The target is a START domain-containing protein annotated as coenzyme Q-binding protein COQ10. The site is largely helical, mixing hydrophobic side chains with basic ones, and includes some strand and loop residues.

Target sequence: MNLFVLRLRIFIMTKVGSRVFIDAPVERVFSRITQHDICNDWLEFVSSARYTTKEKTGVGASAHHWGQVMGRKMEWDGRVIEWAENDCIVWQAISGTPQAMRMKAVNRVENEGNGTRYSLEVEYMPPYSILGRIMDLVMIKRNIRKMVQHSTQNLKRILEQS

The starting design is an 80-residue minibinder with two helices and a trailing loop: DPAKTKETTELLKQMLAVMKQIAQVRKDAANDPGADPDEVDAKLDALFAELAPLWHRVVDLLHELEQEAVAAGKLPPINN

Backbone model:
Amino acid sequence: MNLFVLRLRIFIMTKVGSRVFIDAPVERVFSRITQHDICNDWLEFVSSARYTTKEKTGVGASAHHWGQVMGRKMEWDGRVIEWAENDCIVWQAISGTPQAMRMKAVNRVENEGNGTRYSLEVEYMPPYSILGRIMDLVMIKRNIRKMVQHSTQNLKRILEQS
Amino acid sequence: DPAKTKETTELLKQMLAVMKQIAQVRKDAANDPGADPDEVDAKLDALFAELAPLWHRVVDLLHELEQEAVAAGKLPPINN
């Protein structure tokens, strides 16, 4: 087994996303998705999250996450790398297990009629080069896509029930 | 560690067997216009439930083998 070959990085990020209409104002949707310490109520990847910085808003706000993907319990630290009020918030994983270390979550809200078009896009790089790419094609991408879709649907349900 | 290398190889063989079954399910569905999408999806989900833990163990073993090689000076440190 050649570990050197498996360490070769193929710089191709996989992107999966979902968009949903939410019958709530943009400000309500953005306010809810930026309450990251309760994101586990809707974000399927996360079981629990706690801020690790005093500042909870803006670029640099950081949190520790406990979650799971495809039945694997995972822990990672994430940091906000983009924050545009009532428009966009981007979280980047900065440490954690190999599966989590390159994950990025892009949240975007846009006015649509009297409500909001919410988009969630997750970017990741499967580990171990070609082996990871094969597993992405076979299994990983489909499972991540389902989790993203469920997450956007959960957020819609929560916000439309209040 | 030769034991970890052996375990990784055995797991890759088990993964290949499951992946062949996944490929067969997809092929059968593509060749059957009357296939129930929900039934096909359930079959795939069951096979993913078998495949995922094998993959997670392989990832863990590869990470451990990599760290051992770094400690022994056979690979440079990881800078991710």

All structures and outcomes here come from computer prediction, with nothing measured at the bench. Each mutant is made from the reference, the best design so far, and compared with it.

What happens if we change the binder's arginine 26 to tyrosine and leucine 75 to isoleucine? Predicted affinity is lower. Arg26, in the first helix, hydrogen-bonds to the backbone of target Val138, whereas tyrosine finds no steady partner. In the loop, Ile75 keeps target Phe4 and Arg7 but loses Leu3. Either change could be responsible.

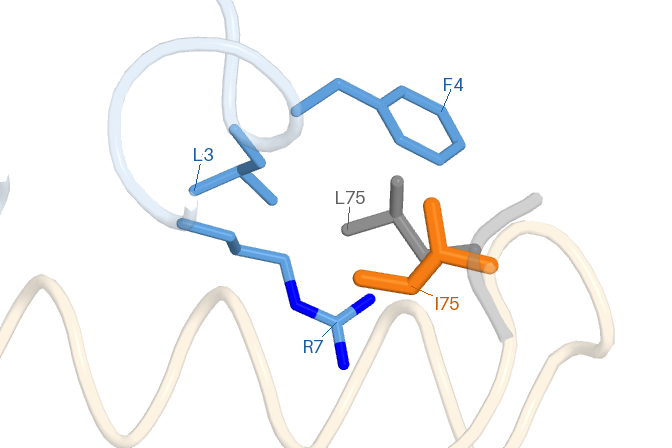
Leucine 75 to isoleucine beside target Leu3, Phe4 and Arg7, with the old side chain gray, the new one orange and target residues blue. Throughout, dashed lines are the polar contacts of just the one model drawn; the text counts only contacts that most of the models share.

How about leucine 44 to isoleucine, in the second helix? This is expected to hurt. Leu44 rests against target Arg142, which isoleucine only grazes. The binder's Arg26 also loses its hydrogen bond, and its Asp41 a salt bridge to target Lys146, so the altered shape may unsettle this neighborhood.

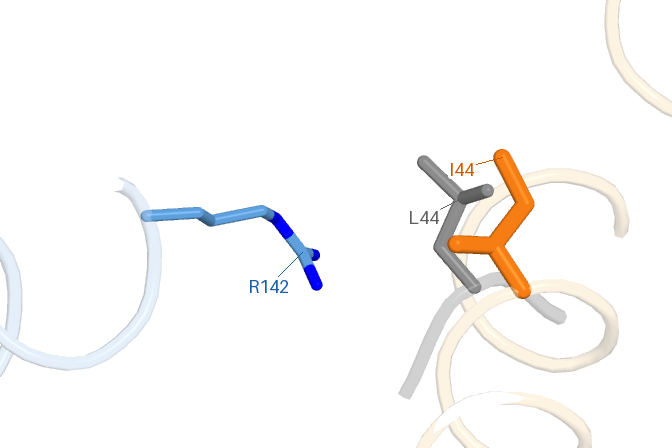
Leucine 44 to isoleucine, with target Arg142.

Next door, what does aspartate 45 to serine do? Computed binding goes down. Asp45 forms salt bridges with target Arg142 and Lys146, while serine holds no lasting contact. The missing negative charge is the likely cause.

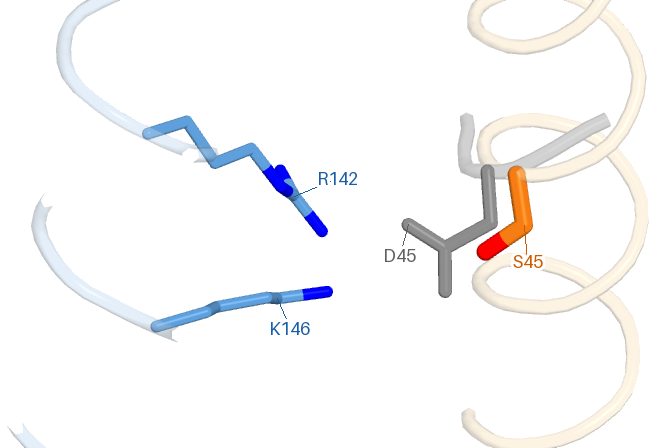
Aspartate 45 to serine, with target Arg142 and Lys146.

Suppose we combine methionine 19 to tryptophan, arginine 26 to proline and leucine 75 to isoleucine? Predicted affinity is far lower, and the mutant cannot be placed reliably on the target. Tryptophan may crowd target Met135 and Val138, where Met19 sits, and proline tends to disrupt helices, but we cannot single out a cause.

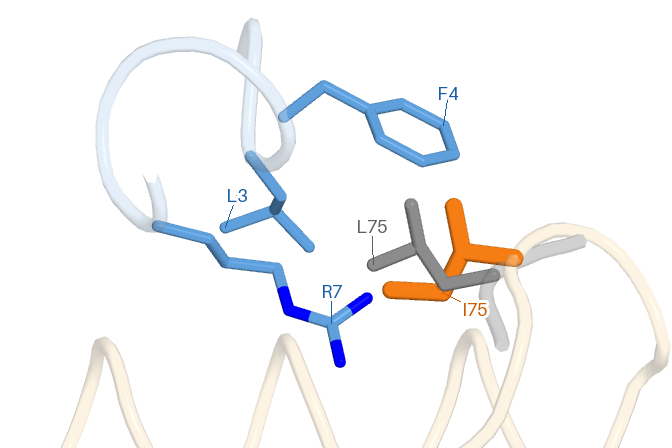
Leucine 75 to isoleucine, with target Leu3, Phe4 and Arg7.

What of histidine 56 to phenylalanine, in the second helix? It is predicted to boost binding, and this mutant becomes the reference. Both rings lie against target Met70 and Arg72, though only histidine hydrogen-bonds to the Met70 backbone. A more hydrophobic ring apparently suits methionine and the arginine's carbon chain well enough to outweigh that bond.

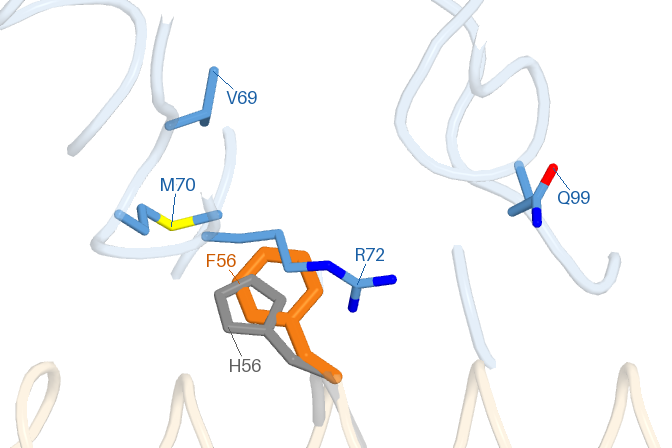
Histidine 56 to phenylalanine, with target Val69, Met70, Arg72 and Gln99.

Where does leucine 44 to serine take us? Computed binding falls. Like isoleucine earlier, serine makes only glancing contact with target Arg142, suggesting that this position contributes by lying against that long side chain.

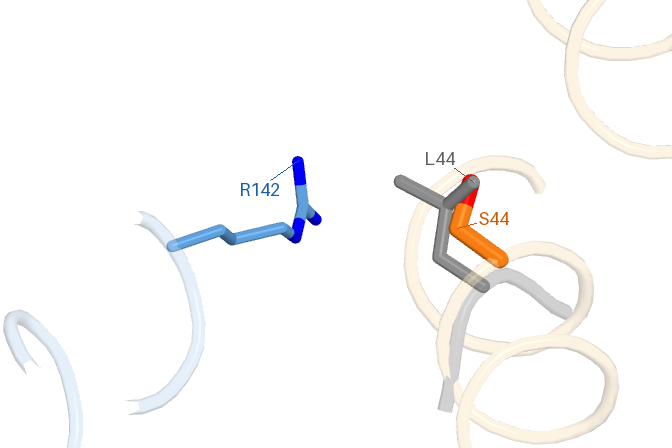
Leucine 44 to serine, with target Arg142.

And if we pair leucine 12 to valine with leucine 62 to lysine? Together they are expected to hurt. The shorter Val12, in the first helix, scarcely reaches target Leu131. Lys62, in the second, keeps target Tyr128 but gives up Met1 and Leu6, and the binder's Leu65 and Glu66 lose their contacts too. Weaker hydrophobic packing is a plausible explanation.

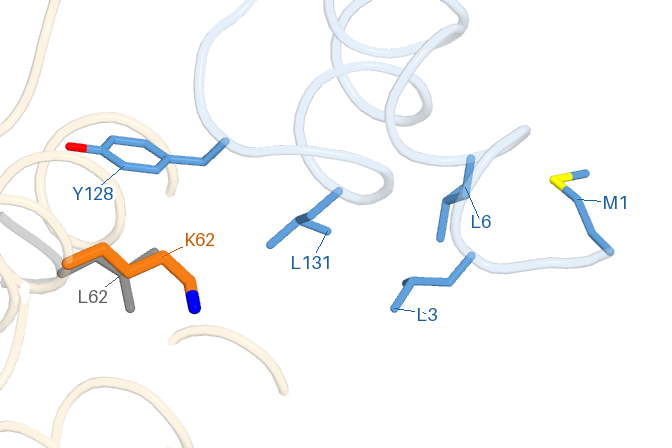
Leucine 62 to lysine, with target Met1, Leu3, Leu6, Tyr128 and Leu131.

What follows from phenylalanine 48 to methionine plus proline 76 to leucine? Predicted affinity is higher, so both enter the reference. Met48, in the second helix, touches target Met139 and Arg142 just as phenylalanine does, and Leu76 retains the backbone hydrogen bond to target Arg7. The binder's Ile78 now leans on Arg7, while its Pro77 loses a bond there. These contacts do not clearly explain the gain.

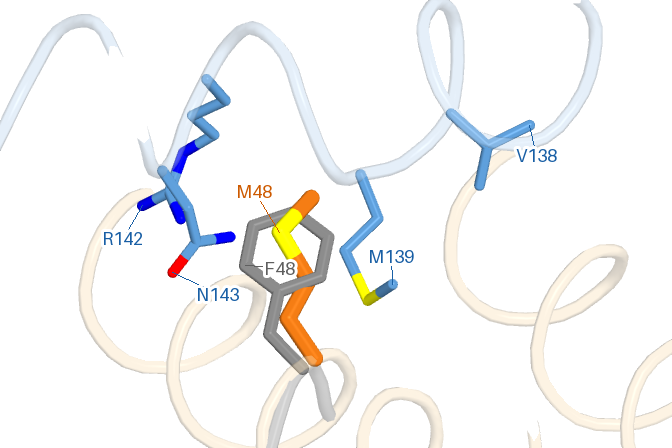
Phenylalanine 48 to methionine, with target Val138, Met139, Arg142 and Asn143.

How does arginine 26 to isoleucine fare? It is predicted to diminish binding. Isoleucine's side chain cannot hydrogen-bond to the backbone of target Val138. The binder's Met19 and Ile22 also slip off target Met135 and Val138, respectively, so arginine may help seat the first helix.

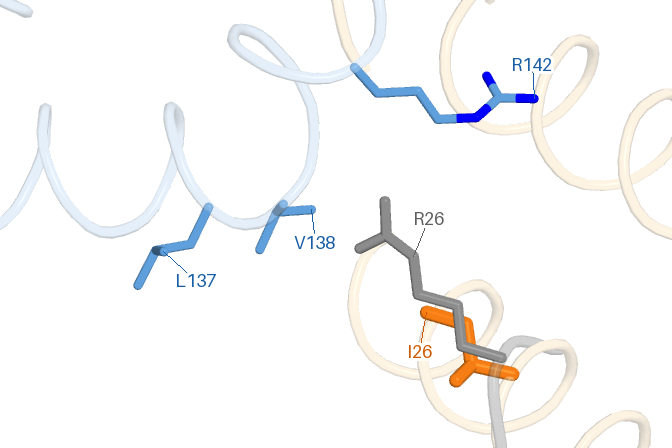
Arginine 26 to isoleucine, with target Leu137, Val138 and Arg142.

Now take proline 2 to arginine, methionine 48 to aspartate and isoleucine 78 to glutamate: what is the result? Computed binding goes up, and all three are carried forward. Asp48 stays against target Met139 while adding a salt bridge to Arg142 and a hydrogen bond to Asn143. Glu78 rests on target Arg7 as isoleucine does, and position 2 has no steady contact either way. Elsewhere, the binder's Arg26 gains a hydrogen bond to the backbone of target Leu137, and its Glu66 one to Tyr128. Extra acid beside a basic patch is an appealing explanation, though no mutant isolates it.

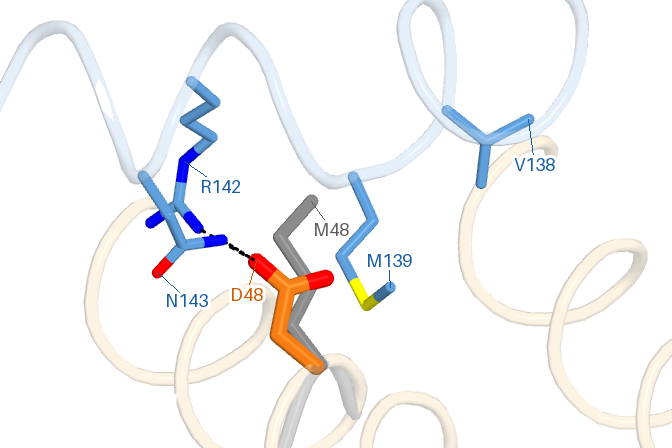
Methionine 48 to aspartate, with target Val138, Met139, Arg142 and Asn143.

What about aspartate 41 to tyrosine, leucine 44 to tryptophan and aspartate 45 to tryptophan? Predicted affinity drops sharply, and no trustworthy binding arrangement emerges. In the reference, both aspartates pair with target Arg142 and Lys146, and Leu44 lies along Arg142. Bulky rings remove those charges and probably crowd the patch.

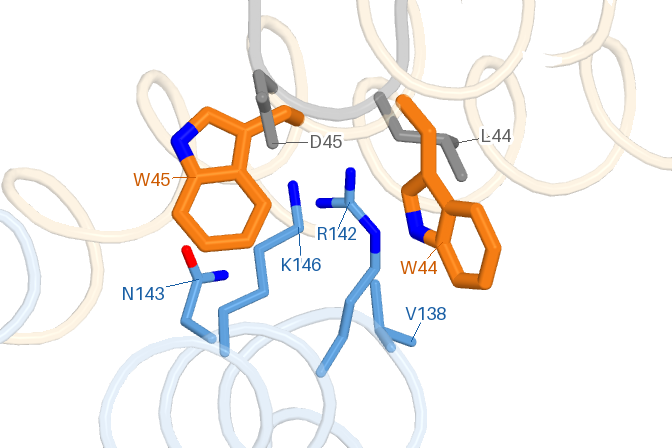
Aspartate 45 to tryptophan and leucine 44 to tryptophan, laid onto the reference's pose, with target Val138, Arg142, Asn143 and Lys146.

Which way do methionine 15 to leucine and glutamate 66 to asparagine move the prediction? Computed binding goes down. Leu15, in the first helix, hardly meets target Met135, which methionine packs against. Asn66, in the second, loses glutamate's salt bridge to target Arg7 and hydrogen bond to Tyr128. Nearby binder leucines also release target Leu3, Phe4 and Leu6. Both changes shorten the side chain's reach, and either may matter.

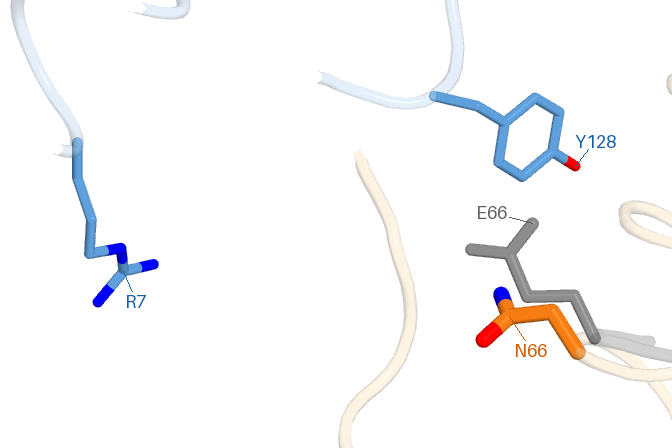
Glutamate 66 to asparagine, with target Arg7 and Tyr128.

What do we get from leucine 44 to isoleucine together with glutamate 78 to tyrosine? Predicted affinity is about the same, and the reference stays. This time Ile44 does pack against target Arg142, so its fit seems to depend on its surroundings. Tyr78 keeps target Arg7 and adds Arg9, but the binder's Arg26 loses its bond to Leu137 and sits near the like-charged Arg142. Gains and losses may cancel.

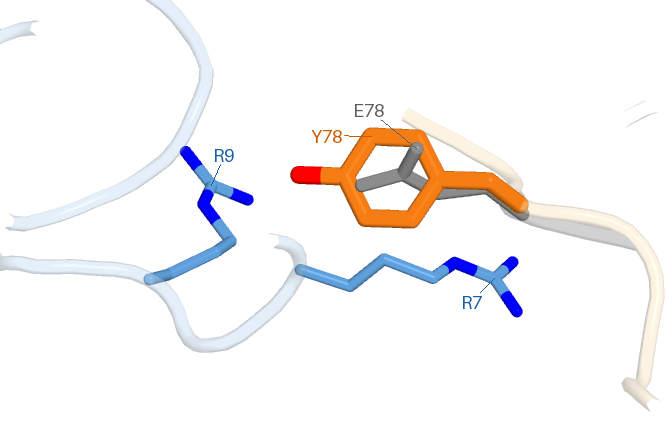
Glutamate 78 to tyrosine, with target Arg7 and Arg9.

Suppose we try leucine 51 to phenylalanine, phenylalanine 56 to leucine and leucine 76 to lysine? The set is expected to hurt badly, and the mutant's placement is too uncertain to read contacts from. It enlarges the side chain facing target Met135 and Met139, removes the ring beside Met70 and Arg72, and puts positive charge near Arg7. Any of these could contribute.

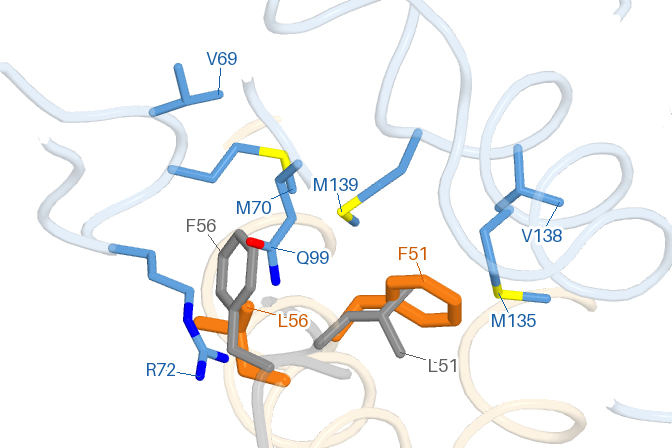
Leucine 51 to phenylalanine and phenylalanine 56 to leucine, with target Met70, Arg72, Met135 and Met139 among the residues drawn.

What if leucine 51 to phenylalanine comes with leucine 62 to proline and leucine 76 to asparagine? Computed binding falls steeply, and the binder shifts on the target. Phe51 still touches target Met135 and Met139, but Pro62 abandons Leu6 and Tyr128, and Asn76 lacks the backbone bond to Arg7. The binder's Trp55 also loses target Met139. Proline may distort the second helix, though the other changes remain suspects.

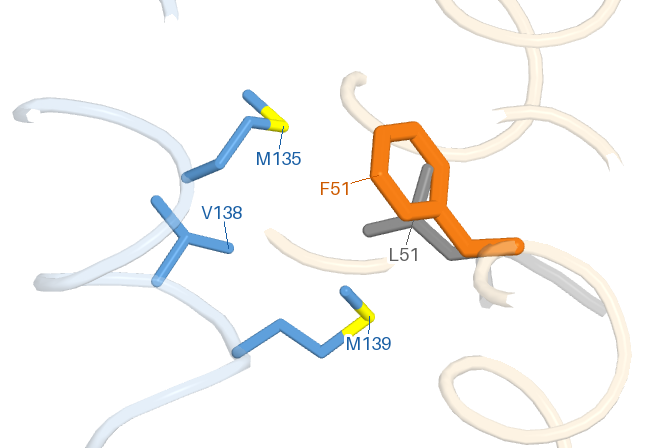
Leucine 51 to phenylalanine, with target Met135, Val138 and Met139.

How does aspartate 41 to serine compare with the reference? Computed binding is essentially unchanged, and the change is not kept. Serine merely brushes target Arg142 and Lys146, where aspartate makes salt bridges. The binder's Asp45 and Asp48 may supply enough charge here, and a new salt bridge from its Glu78 to target Arg9 may also compensate.

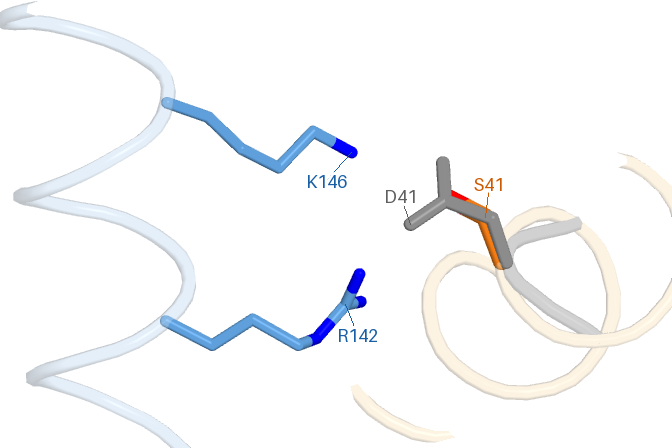
Aspartate 41 to serine, with target Arg142 and Lys146.

And arginine 26 to leucine, leucine 44 to glutamate and leucine 76 to methionine? Predicted affinity holds about level, leaving the reference in place. Leu26 loses the hydrogen bonds to the backbone of target Leu137 and Val138, and first-helix packing thins again. Glu44, however, both lies against target Arg142 and forms a salt bridge with it, perhaps offsetting that loss. Met76 preserves the backbone bond to target Arg7.

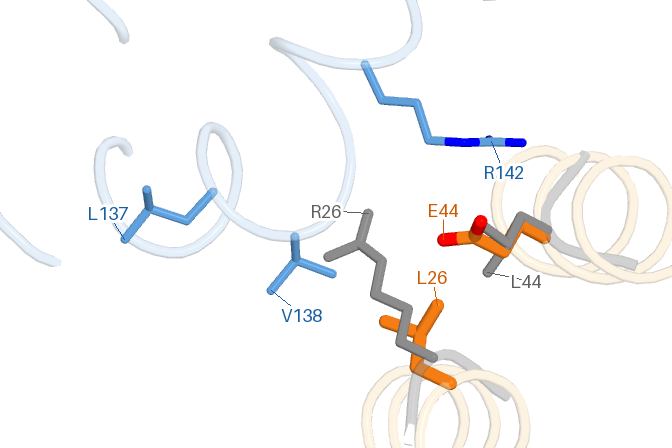
Arginine 26 to leucine and leucine 44 to glutamate, with target Leu137, Val138 and Arg142.

The best design overall carries Arg2, Asp48, Phe56, Leu76 and Glu78. Its predicted affinity is far higher than the starting design's, and its interface is modelled with confidence.

Final sequence: DRAKTKETTELLKQMLAVMKQIAQVRKDAANDPGADPDEVDAKLDALDAELAPLWFRVVDLLHELEQEAVAAGKLLPENN

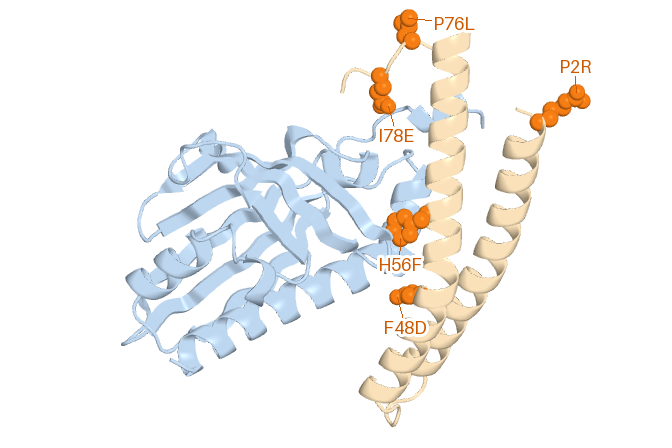
The whole final complex, with the target pale blue, the binder pale orange and side chains that differ from the start as orange spheres.

So what does this target want from a binder? The predictions favor a hydrophobic center, with binder Leu12, Met15, Met19, Ile22, Leu51 and Trp55 covering the target's stretch from Leu131 to Ile140, although none of these is tested alone. Beside it, they favor phenylalanine at 56 against target Met70 and Arg72, and keeping Leu62 against Leu6 and Tyr128.

Around that center, they favor acids facing the target's basic residues: Asp45 at Arg142 and Lys146, probably Asp48 at Arg142, and probably Glu66 at Arg7. Binder Asp41 appears more dispensable. Position 44 does best with a side chain that lies along target Arg142, and position 26 with an arginine that reaches the backbone of target Leu137 and Val138. The predictions argue against removing the charge at 45 and, less directly because they come in combinations, against prolines within the helices, clustered bulky rings at the basic patch, and shortened or charged side chains in the hydrophobic contacts at 12, 15 and 62.